On cholera enterotoxin subunit B, the surface this antibody Fv covers is a stretch of beta strands and their adjoining loops, with a mixture of hydrophobic and polar side chains.

The target sequence: MIKLKFGVFFTVLLSSAYAHGTPQNITDLCAEYHNTQIYTLNDKIFSYTESLAGKREMAIITFKNGAIFQVEVPGSQHIDSQKKAIERMKDTLRIAYLTEAKVEKLCVWNNKTPHAIAAISMAN

The starting design: VH: QVQLVQSGAEVKKPGASVKVSCKAFGYTFEFHTVHWVRQAPGQGLEWVGWIIIFNGYTNYAQKFQGRVTMTRDTSISTAYMELSRLRSDDTAVYYCARAGGWDLEQLIWGQGTMVTVSS VL: DIQMTQSPSSVSASVGDRVTIACRASESVINYLNWYQQRPGKAPQLLIYAASKLKSGVPSRFSGSGSGTDFTLTINSLQPEDFATYYCQQGYGGQGTFGGGTKLEIK

Predicted starting complex, target first:
């Protein structure tokens, strides 16, 4: 069972347990959670950085409009399945960066600095 | 308290270079992008570029490509903008600003640095 | 580069009036449109971001609307402190292009 709801909505198995029907898109999925918001990028990742200087698990991505986002550092509040989902999100972002994939939208937790990625959608 | 403090006013001759500093206080410098914006006397605002502090990557307005360099020193929480081959129309107040991407609730401006270019 | 056309370039109005300022982008910026207020001798201050989101602490008499290429800042019931210059700025194209500004003067 997936405990973290990271979504490459259709090809990644991060489907959520639905409360009141099936989310049609990342925007509807994001709206089911507190402290979230959608960013519409329609652009490729400008830079992908993983810090090894005491923050090795932290990943930072940026877009050419100057937007900056993180993947959260795994902590004691995360169970093993959530930690694995965080690592899969970093893998997904790394692949998206290297392939120059167009990121359509990000769902982020806006109570983190930088805003922390919860879900991603990519458009053809 | 969160603030950006810029270096003092500069007077330069045409053809010289200027380097303006912007020191950050009260926040985690590495987790933000710093923008540079200028305003010539009696004129509107003009975006110069930005630098992502975490990795040092930059993006410059096309008209400044080849003349501007933005850098940072994270050990002293300071961003820099250097403009070379100065012309009289580079006379302006230069501002630094902290932004967290498109969510501008975190936007903070420095006090501005007057750069005067005259013969 | 995306160009931003702001109109009018100046407007005279009285305290209590309603003022509307327009901003047009040369191509779609979706909702990545910000509005700034600048008083003489001061750094610009953000009023509205994402076309319609009011920055914390900004009076509710300010509102923004629009999407795509056409945007509007509206100030309801002008106060003495609202006489300033207003700028739009797009944040979509990777370069934060500003409009030419609108000077709001007391009549």
């Amino acid at each position: 069972m997936i405990k973290l709801k990271f979504g490459v909505f259709f090809t990644v198995l991060l489907s959520s347990a639905y409360a009141h029907g099936t989310p049609q898109n990342i925007t509807d999925l994001c709206a089911e959670y507190h402290n979230t918001q959608i960013y519409t990028l329609n652009d490729k990742i400008f830079s992908y950085t993983e810090s090894l200087a005491g923050k090795r698990e932290m990943a930072i991505i940026t877009f050419k409009n100057g937007a900056i986002f993180q993947v959260e550092v795994p902590g004691s509040q995360h169970i093993d399945s959530q930690k694995k989902a965080i690592e899969r999100m970093k893998d997904t972002l790394r692949i998206a960066y290297l392939t120059e994939a167009k990121v359509e939208k990000l769902c982020v937790w806006n109570n983190k600095t930088p805003h922390a990625i919860a879900a991603i959608s990519m458009a053809n | 308290q969160v603030q950006l403090v810029q270096s003092g006013a500069e007077v330069k001759k045409p053809g010289a270079s200027v380097k303006v500093s912007c020191k950050a206080f009260g926040y985690t410098f590495e987790f933000h992008t710093v923008h540079w914006v200028r305003q010539a006397p009696g004129q509107g605002l003009e975006w110069v570029g930005w630098i992502i502090i975490f990795n040092g990557y930059t993006n410059y307005a096309q008209k400044f490509q080849g003349r501007v360099t933005m850098t940072r020193d994270t050990s002293i929480s300071t961003a820099y903008m250097e403009l070379s081959r100065l012309r009289s129309d580079d006379t302006a107040v230069y501002y630094c600003a902290r932004a967290g991407g498109w969510d501008l609730e975190q936007l903070i401006w420095g006090q501005g640095t007057m750069v005067t270019v005259s013969s | 580069d995306i160009q931003m056309t702001q109109s009018p370039s100046s407007v005279s109005a009285s305290v209590g009036d309603r003022v509307t300022i327009a901003c047009r982008a040369s191509e779609s910026v979706i909702n990545y449109l910000n509005w700034y207020q600048q008083r003489p001798g001061k750094a610009p201050q953000l009023l509205i971001y994402a076309a319609s989101k009011l920055k914390s602490g900004v009076p509710s008499r300010f509102s923004g609307s629009g999407s795509g290429t056409d945007f509007t800042l509206t100030i309801n019931s002008l106060q003495p402190e609202d006489f300033a210059t207003y700028y739009c700025q797009q944040g979509y194209g990777g370069q934060g292009t500003f409009g030419g500004g609108t000077k709001l003067e007391i009549k």

Every structure and outcome here is a computer prediction, with nothing measured at the bench. Numbering runs sequentially along each chain, rather than by an antibody scheme. Binder residues carry VH or VL, and the rest belong to the target. Each mutant is built on and compared with the working design, the best so far.

What do VH T58A and VH G101Y do to predicted affinity? Nothing meaningful, so neither is kept. VH position 58 has no steady target contact with either side chain. In CDR-H3, the glycine grazes G66 and A67, while the much larger tyrosine only brushes N65. VH W102 picks up packing against F69, but with no evident net benefit.

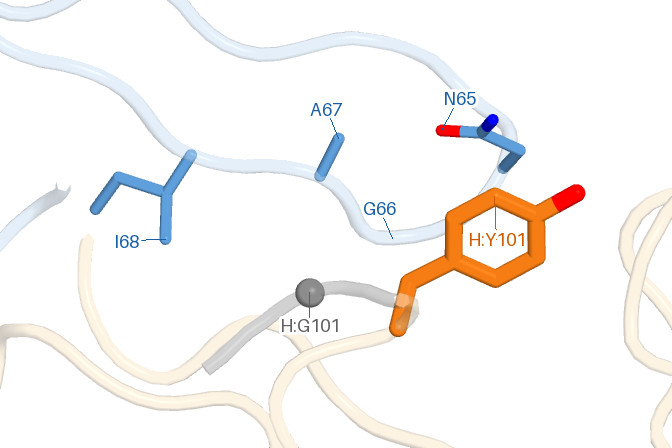
VH G101Y, with the old residue gray, the new one orange, and target residues N65, G66, A67 and I68 blue. Each close-up shows one of several predicted models, with close polar atoms joined by dashes; a bond that most other predictions lack is treated as absent in the text.

Are VH F31Y and VL G94V a help, a hindrance, or neither for predicted binding? Neither, really, and the starting design stays. In CDR-H1, tyrosine keeps phenylalanine's packing against M58 and P114 and adds T113. In CDR-L3, valine rests against K64, which glycine only skims. Extra contact does not automatically improve a design.

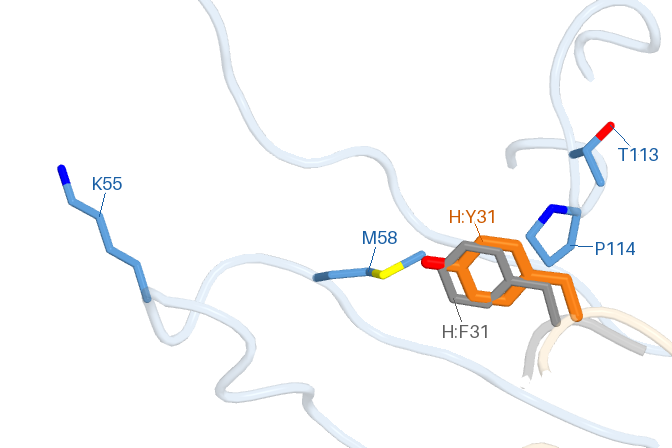
VH F31Y beside target residues K55, M58, T113 and P114.

With VH N59W and VL Y32T, would the binder be expected to hold on more firmly? No, far less firmly, and the pair is dropped. Beforehand, VH N59 grazes K64 and VL Y32, in CDR-L1, hydrogen-bonds to the T40 backbone. The mutant cannot be placed reliably on the target. Threonine may be too short to reach that backbone, or tryptophan may crowd K64, but both ideas are inferences.

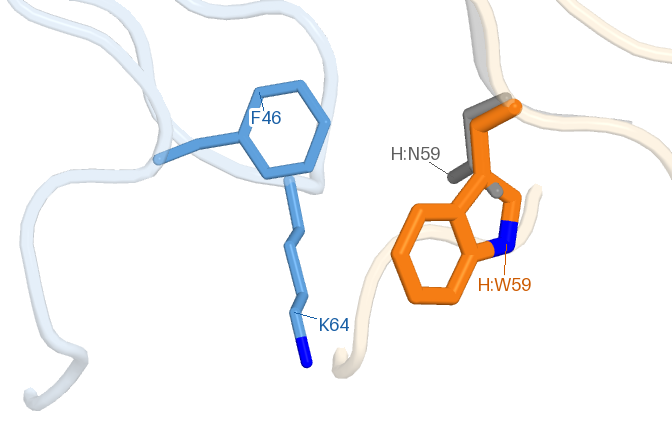
VH N59W with target residues F46 and K64.

Assume VL Y32W is introduced. Is binding predicted to drop? No, it is predicted to rise, and this mutant becomes the working design. Tryptophan keeps the hydrogen bond to the T40 backbone and also lies against Y39, L41, N65 and A67. Its broad indole ring seems to fill the space between two target loops while still offering a donor. Nearby, VH W102 gains packing on N65, VL I30 meets N42, and VL Y92 hydrogen-bonds to the L41 backbone.

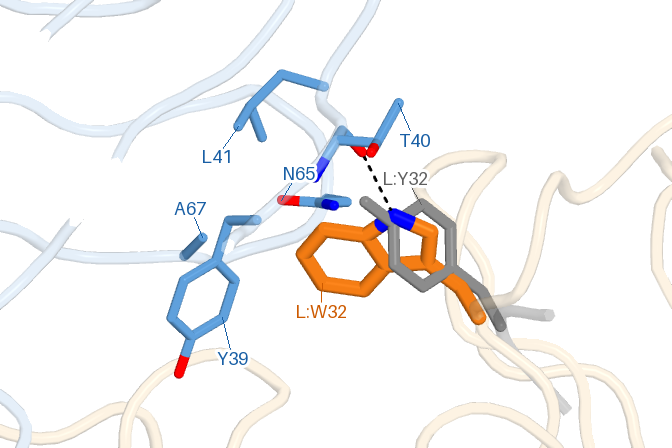
VL Y32W among target residues Y39, T40, L41, N65 and A67.

What does VH Y57W do to computed affinity? It holds steady, and tyrosine stays. Either ring at this CDR-H2 position sits against F46 and S47 on a target strand. The larger one finds no new partner, and VH W50 loses its packing against K64.

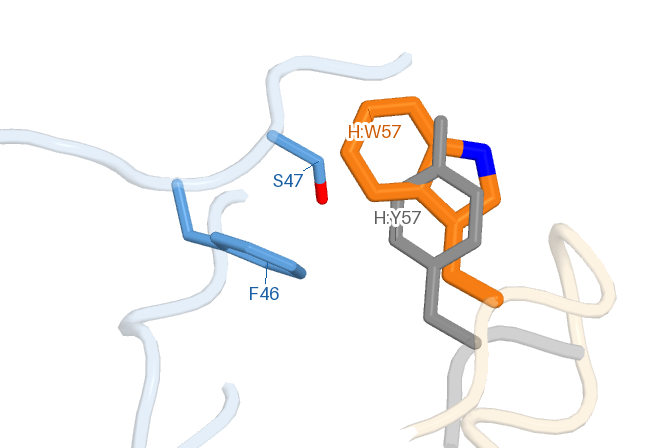
VH Y57W next to target residues F46 and S47.

What is your verdict on VH D103E with VL Y92R: help, hindrance, or neither? A large hindrance to predicted binding, so both are left behind. VH D103, in CDR-H3, touches and hydrogen-bonds to H115, whereas the longer glutamate lies against Y39 instead. VL Y92 hydrogen-bonds to the backbone of L41 and N42, but arginine merely brushes N42, and VL I30 loses that residue too. Either set of lost hydrogen bonds could explain the fall.

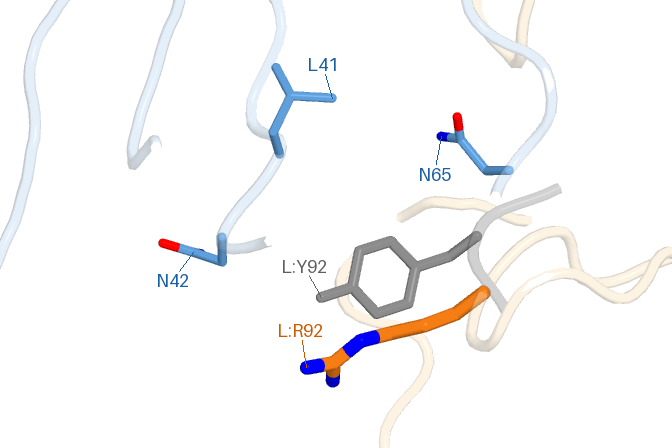
VL Y92R with target residues L41, N42 and N65.

Would VL I30K and VL G94N give a firmer modelled grip? No, a far weaker one, and the working design stands. VL I30 lies against T40 and N42, while VL G94 skims K64 and N65. No trustworthy placement emerges for the mutant, so its contacts cannot explain the result. Since valine at VL position 94 is tolerated in an earlier mutant, suspicion leans toward the lysine, without proof.

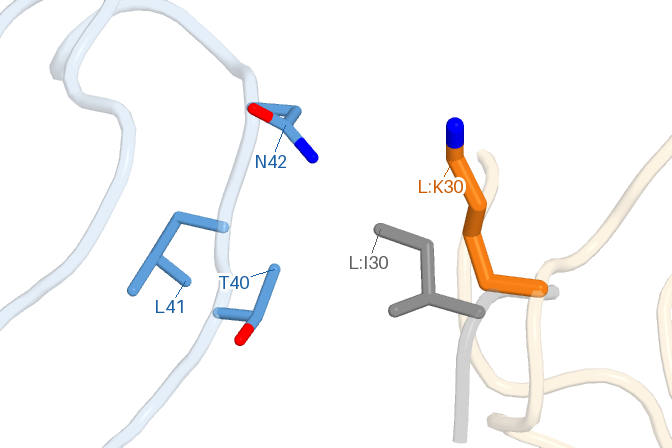
VL I30K beside target residues T40, L41 and N42.

Suppose we make VH F54L. Is binding predicted to drop? Yes, it is, and phenylalanine is retained. Both side chains reach from CDR-H2 to T49 and I60, while a few contacts elsewhere come and go. The unchanged partners leave the loss unexplained, though a flat ring may cover these strands better than a branched chain does.

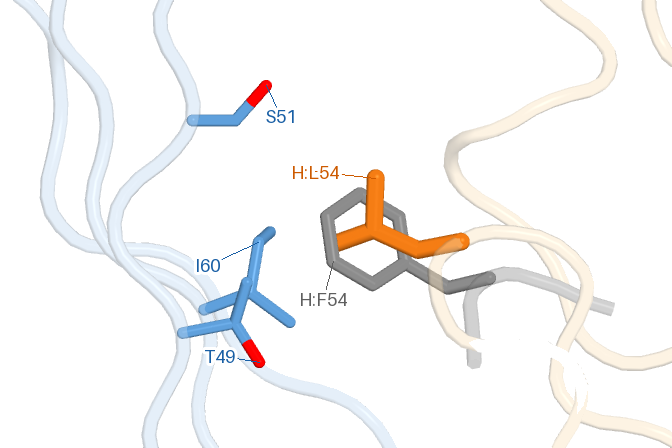
VH F54L with target residues T49, S51 and I60.

What do VH D103N and VL W32S do to predicted affinity? They lower it sharply and are discarded. The mutant has no dependable bound arrangement, so we can reason only from what is removed. Asparagine takes away the negative charge beside H115, and little serine can hardly replace a ring spanning Y39, L41, N65 and A67. Both mutants with a small residue at VL position 32 fare badly, though each carries a second substitution.

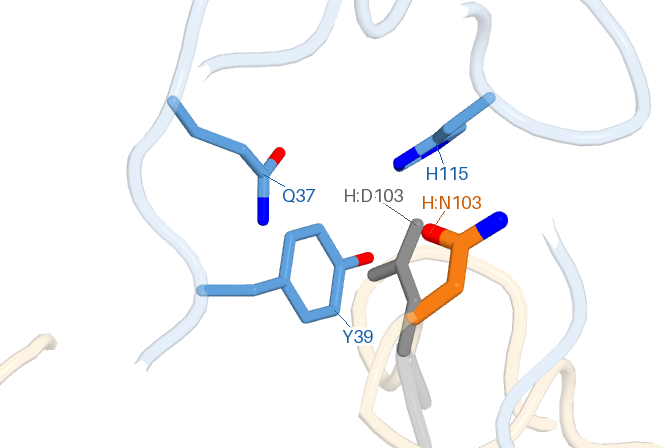
VH D103N near target residues Q37, Y39 and H115.

Do VH F31V and VL I30E help, hinder, or do neither? They hinder predicted binding and are not carried forward. In the working design, VH F31 reaches R56, M58, T113 and P114, of which valine keeps only P114. The glutamate still rests on T40 and now hydrogen-bonds to N42. Lost coverage in CDR-H1 looks the likelier cause, although the new charge may also cost something.

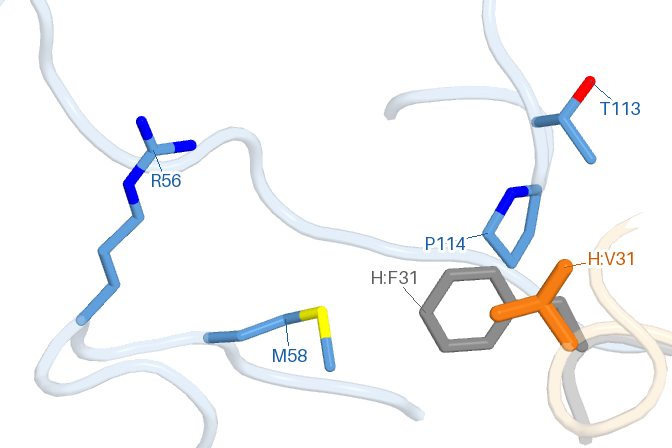
VH F31V with target residues R56, M58, T113 and P114.

Given VH N55T and VL Y92S, would the modelled binder hold the target more tightly? No, much less tightly, so neither stays. VH N55 hydrogen-bonds to S47, while threonine only grazes S47 and T49. Serine gives up the bonds from VL Y92 to the L41 and N42 backbone, and VL I30 comes away from T40 and N42. Both replacements can form hydrogen bonds, but they apparently lack the reach or geometry needed here.

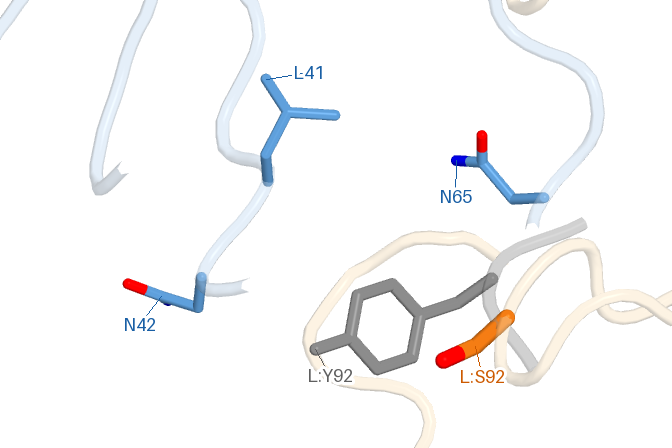
VL Y92S alongside target residues L41, N42 and N65.

Assume VH E30D and VH F31L arrive together. Is binding predicted to fall? No, it is predicted to rise, and both enter the working design. VH E30 has no steady target contact, but the shorter aspartate settles against R56 and forms a salt bridge. Leucine keeps T113 and P114 while giving up R56 and, in this model, M58. Perhaps removing the ring frees R56 to meet the acid, but neither substitution is tested alone.

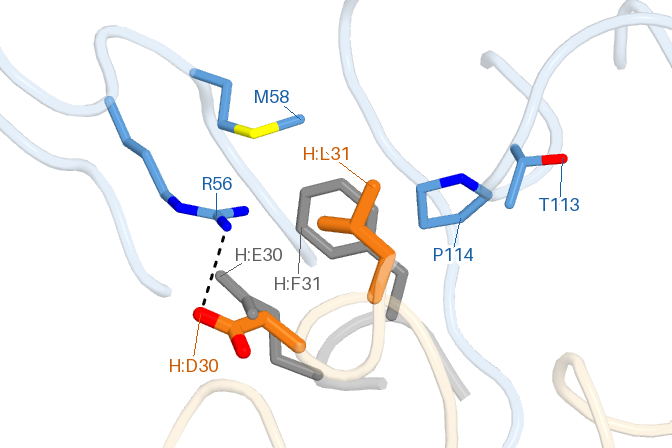
VH E30D and VH F31L with target residues R56, M58, T113 and P114.

How do VH G101F and VL G93K affect computed affinity? They lower it greatly and are set aside. Like the glycines they replace, both side chains make only glancing contacts, phenylalanine with N65 and lysine with N42, K64 and N65. Although VL W32 gains packing on N65, backbone hydrogen bonds vanish between VH W102 and N65, and between VL Y92 and both L41 and N42. Added bulk plausibly displaces the CDR3 loops, and the earlier tolerance of tyrosine at VH position 101 points tentatively to the lysine.

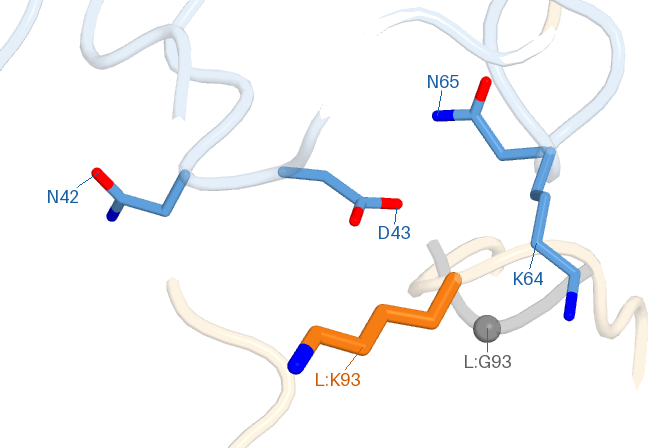
VL G93K among target residues N42, D43, K64 and N65.

How would you judge VH Y57L with VL Q95H: help, hindrance, or neither? A help to predicted binding, and the working design takes both. Leucine keeps the hydrophobic contact with F46 and lets go of S47, while VL position 95 has no steady target contact before or after. VH N59 gains a hydrogen bond to the K64 backbone as VH D103 loses one to H115. The interface may settle differently, but these contacts do not reveal which substitution is responsible.

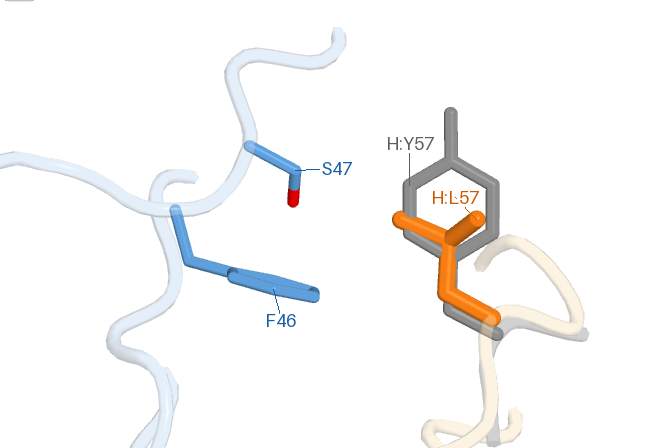
VH Y57L beside target residues F46 and S47.

Would VH W50N and VH N55S be expected to tighten the hold? No, they are predicted to loosen it greatly, and neither is adopted. VH W50 lies against F46, K64, N65 and G66 and hydrogen-bonds to the K64 and N65 backbone, whereas asparagine scarcely reaches that loop. Serine loses the bonds from VH N55 to S47 and T49. VH I52 gains contact with F46, apparently too little to compensate.

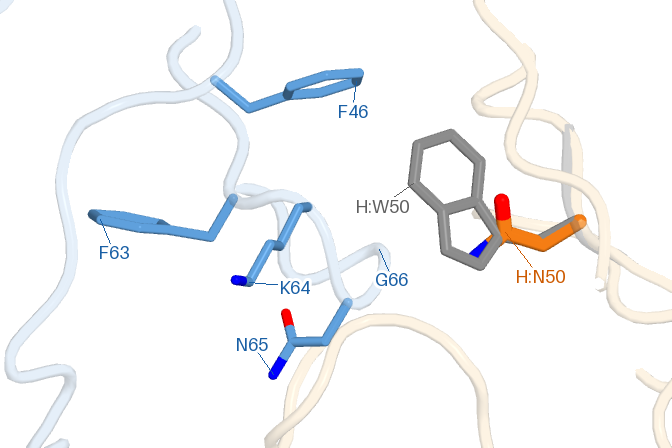
VH W50N with target residues F46, F63, K64, N65 and G66.

The best design overall carries VH E30D, VH F31L, VH Y57L, VL Y32W and VL Q95H. It is predicted to bind far better than the start, with a confidently modelled interface.

Its sequence: VH: QVQLVQSGAEVKKPGASVKVSCKAFGYTFDLHTVHWVRQAPGQGLEWVGWIIIFNGLTNYAQKFQGRVTMTRDTSISTAYMELSRLRSDDTAVYYCARAGGWDLEQLIWGQGTMVTVSS VL: DIQMTQSPSSVSASVGDRVTIACRASESVINWLNWYQQRPGKAPQLLIYAASKLKSGVPSRFSGSGSGTDFTLTINSLQPEDFATYYCQQGYGGHGTFGGGTKLEIK

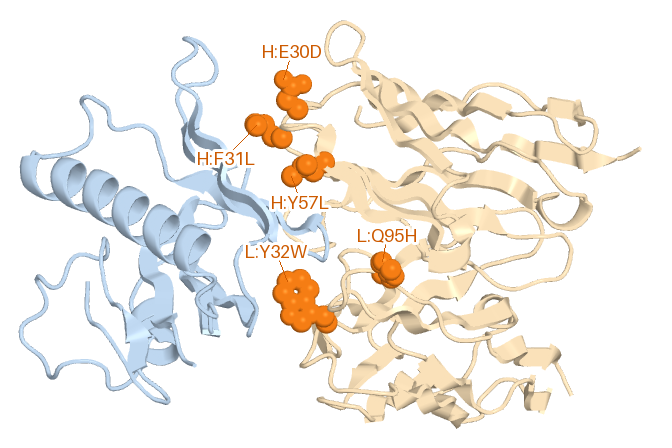
The final complex, with the target pale blue, the binder pale orange, and side chains that differ from the start as orange spheres.

So what does this target want? Along Y39 to N42, the predictions favor aromatic residues that both pack and hydrogen-bond to backbone: VL W32, the one gain traced to a single substitution, and VL Y92, with hydrophobic VL I30 alongside. Around K64 to G66, they favor backbone hydrogen bonds from VH T33, VH W50, VH N59 and VH W102, with the tryptophans supplying broad packing too.

On the strands, the preferred arrangement puts the VH F54 ring over T49 and I60, the VH N55 amide beside S47 and T49, and VH L57 against F46. Near R56 it pairs a short acid, VH D30, with a medium hydrophobic residue, VH L31, covering M58, T113 and P114, while VH D103 sits against H115.

The predictions discourage trading VH F54 for leucine. With the caution that paired substitutions share the blame, they also argue against small polar replacements for the interface aromatics, replacing VH N55 or VH D103, shrinking VH position 31 to valine, and placing long positive side chains at VL positions 30, 92 or 93.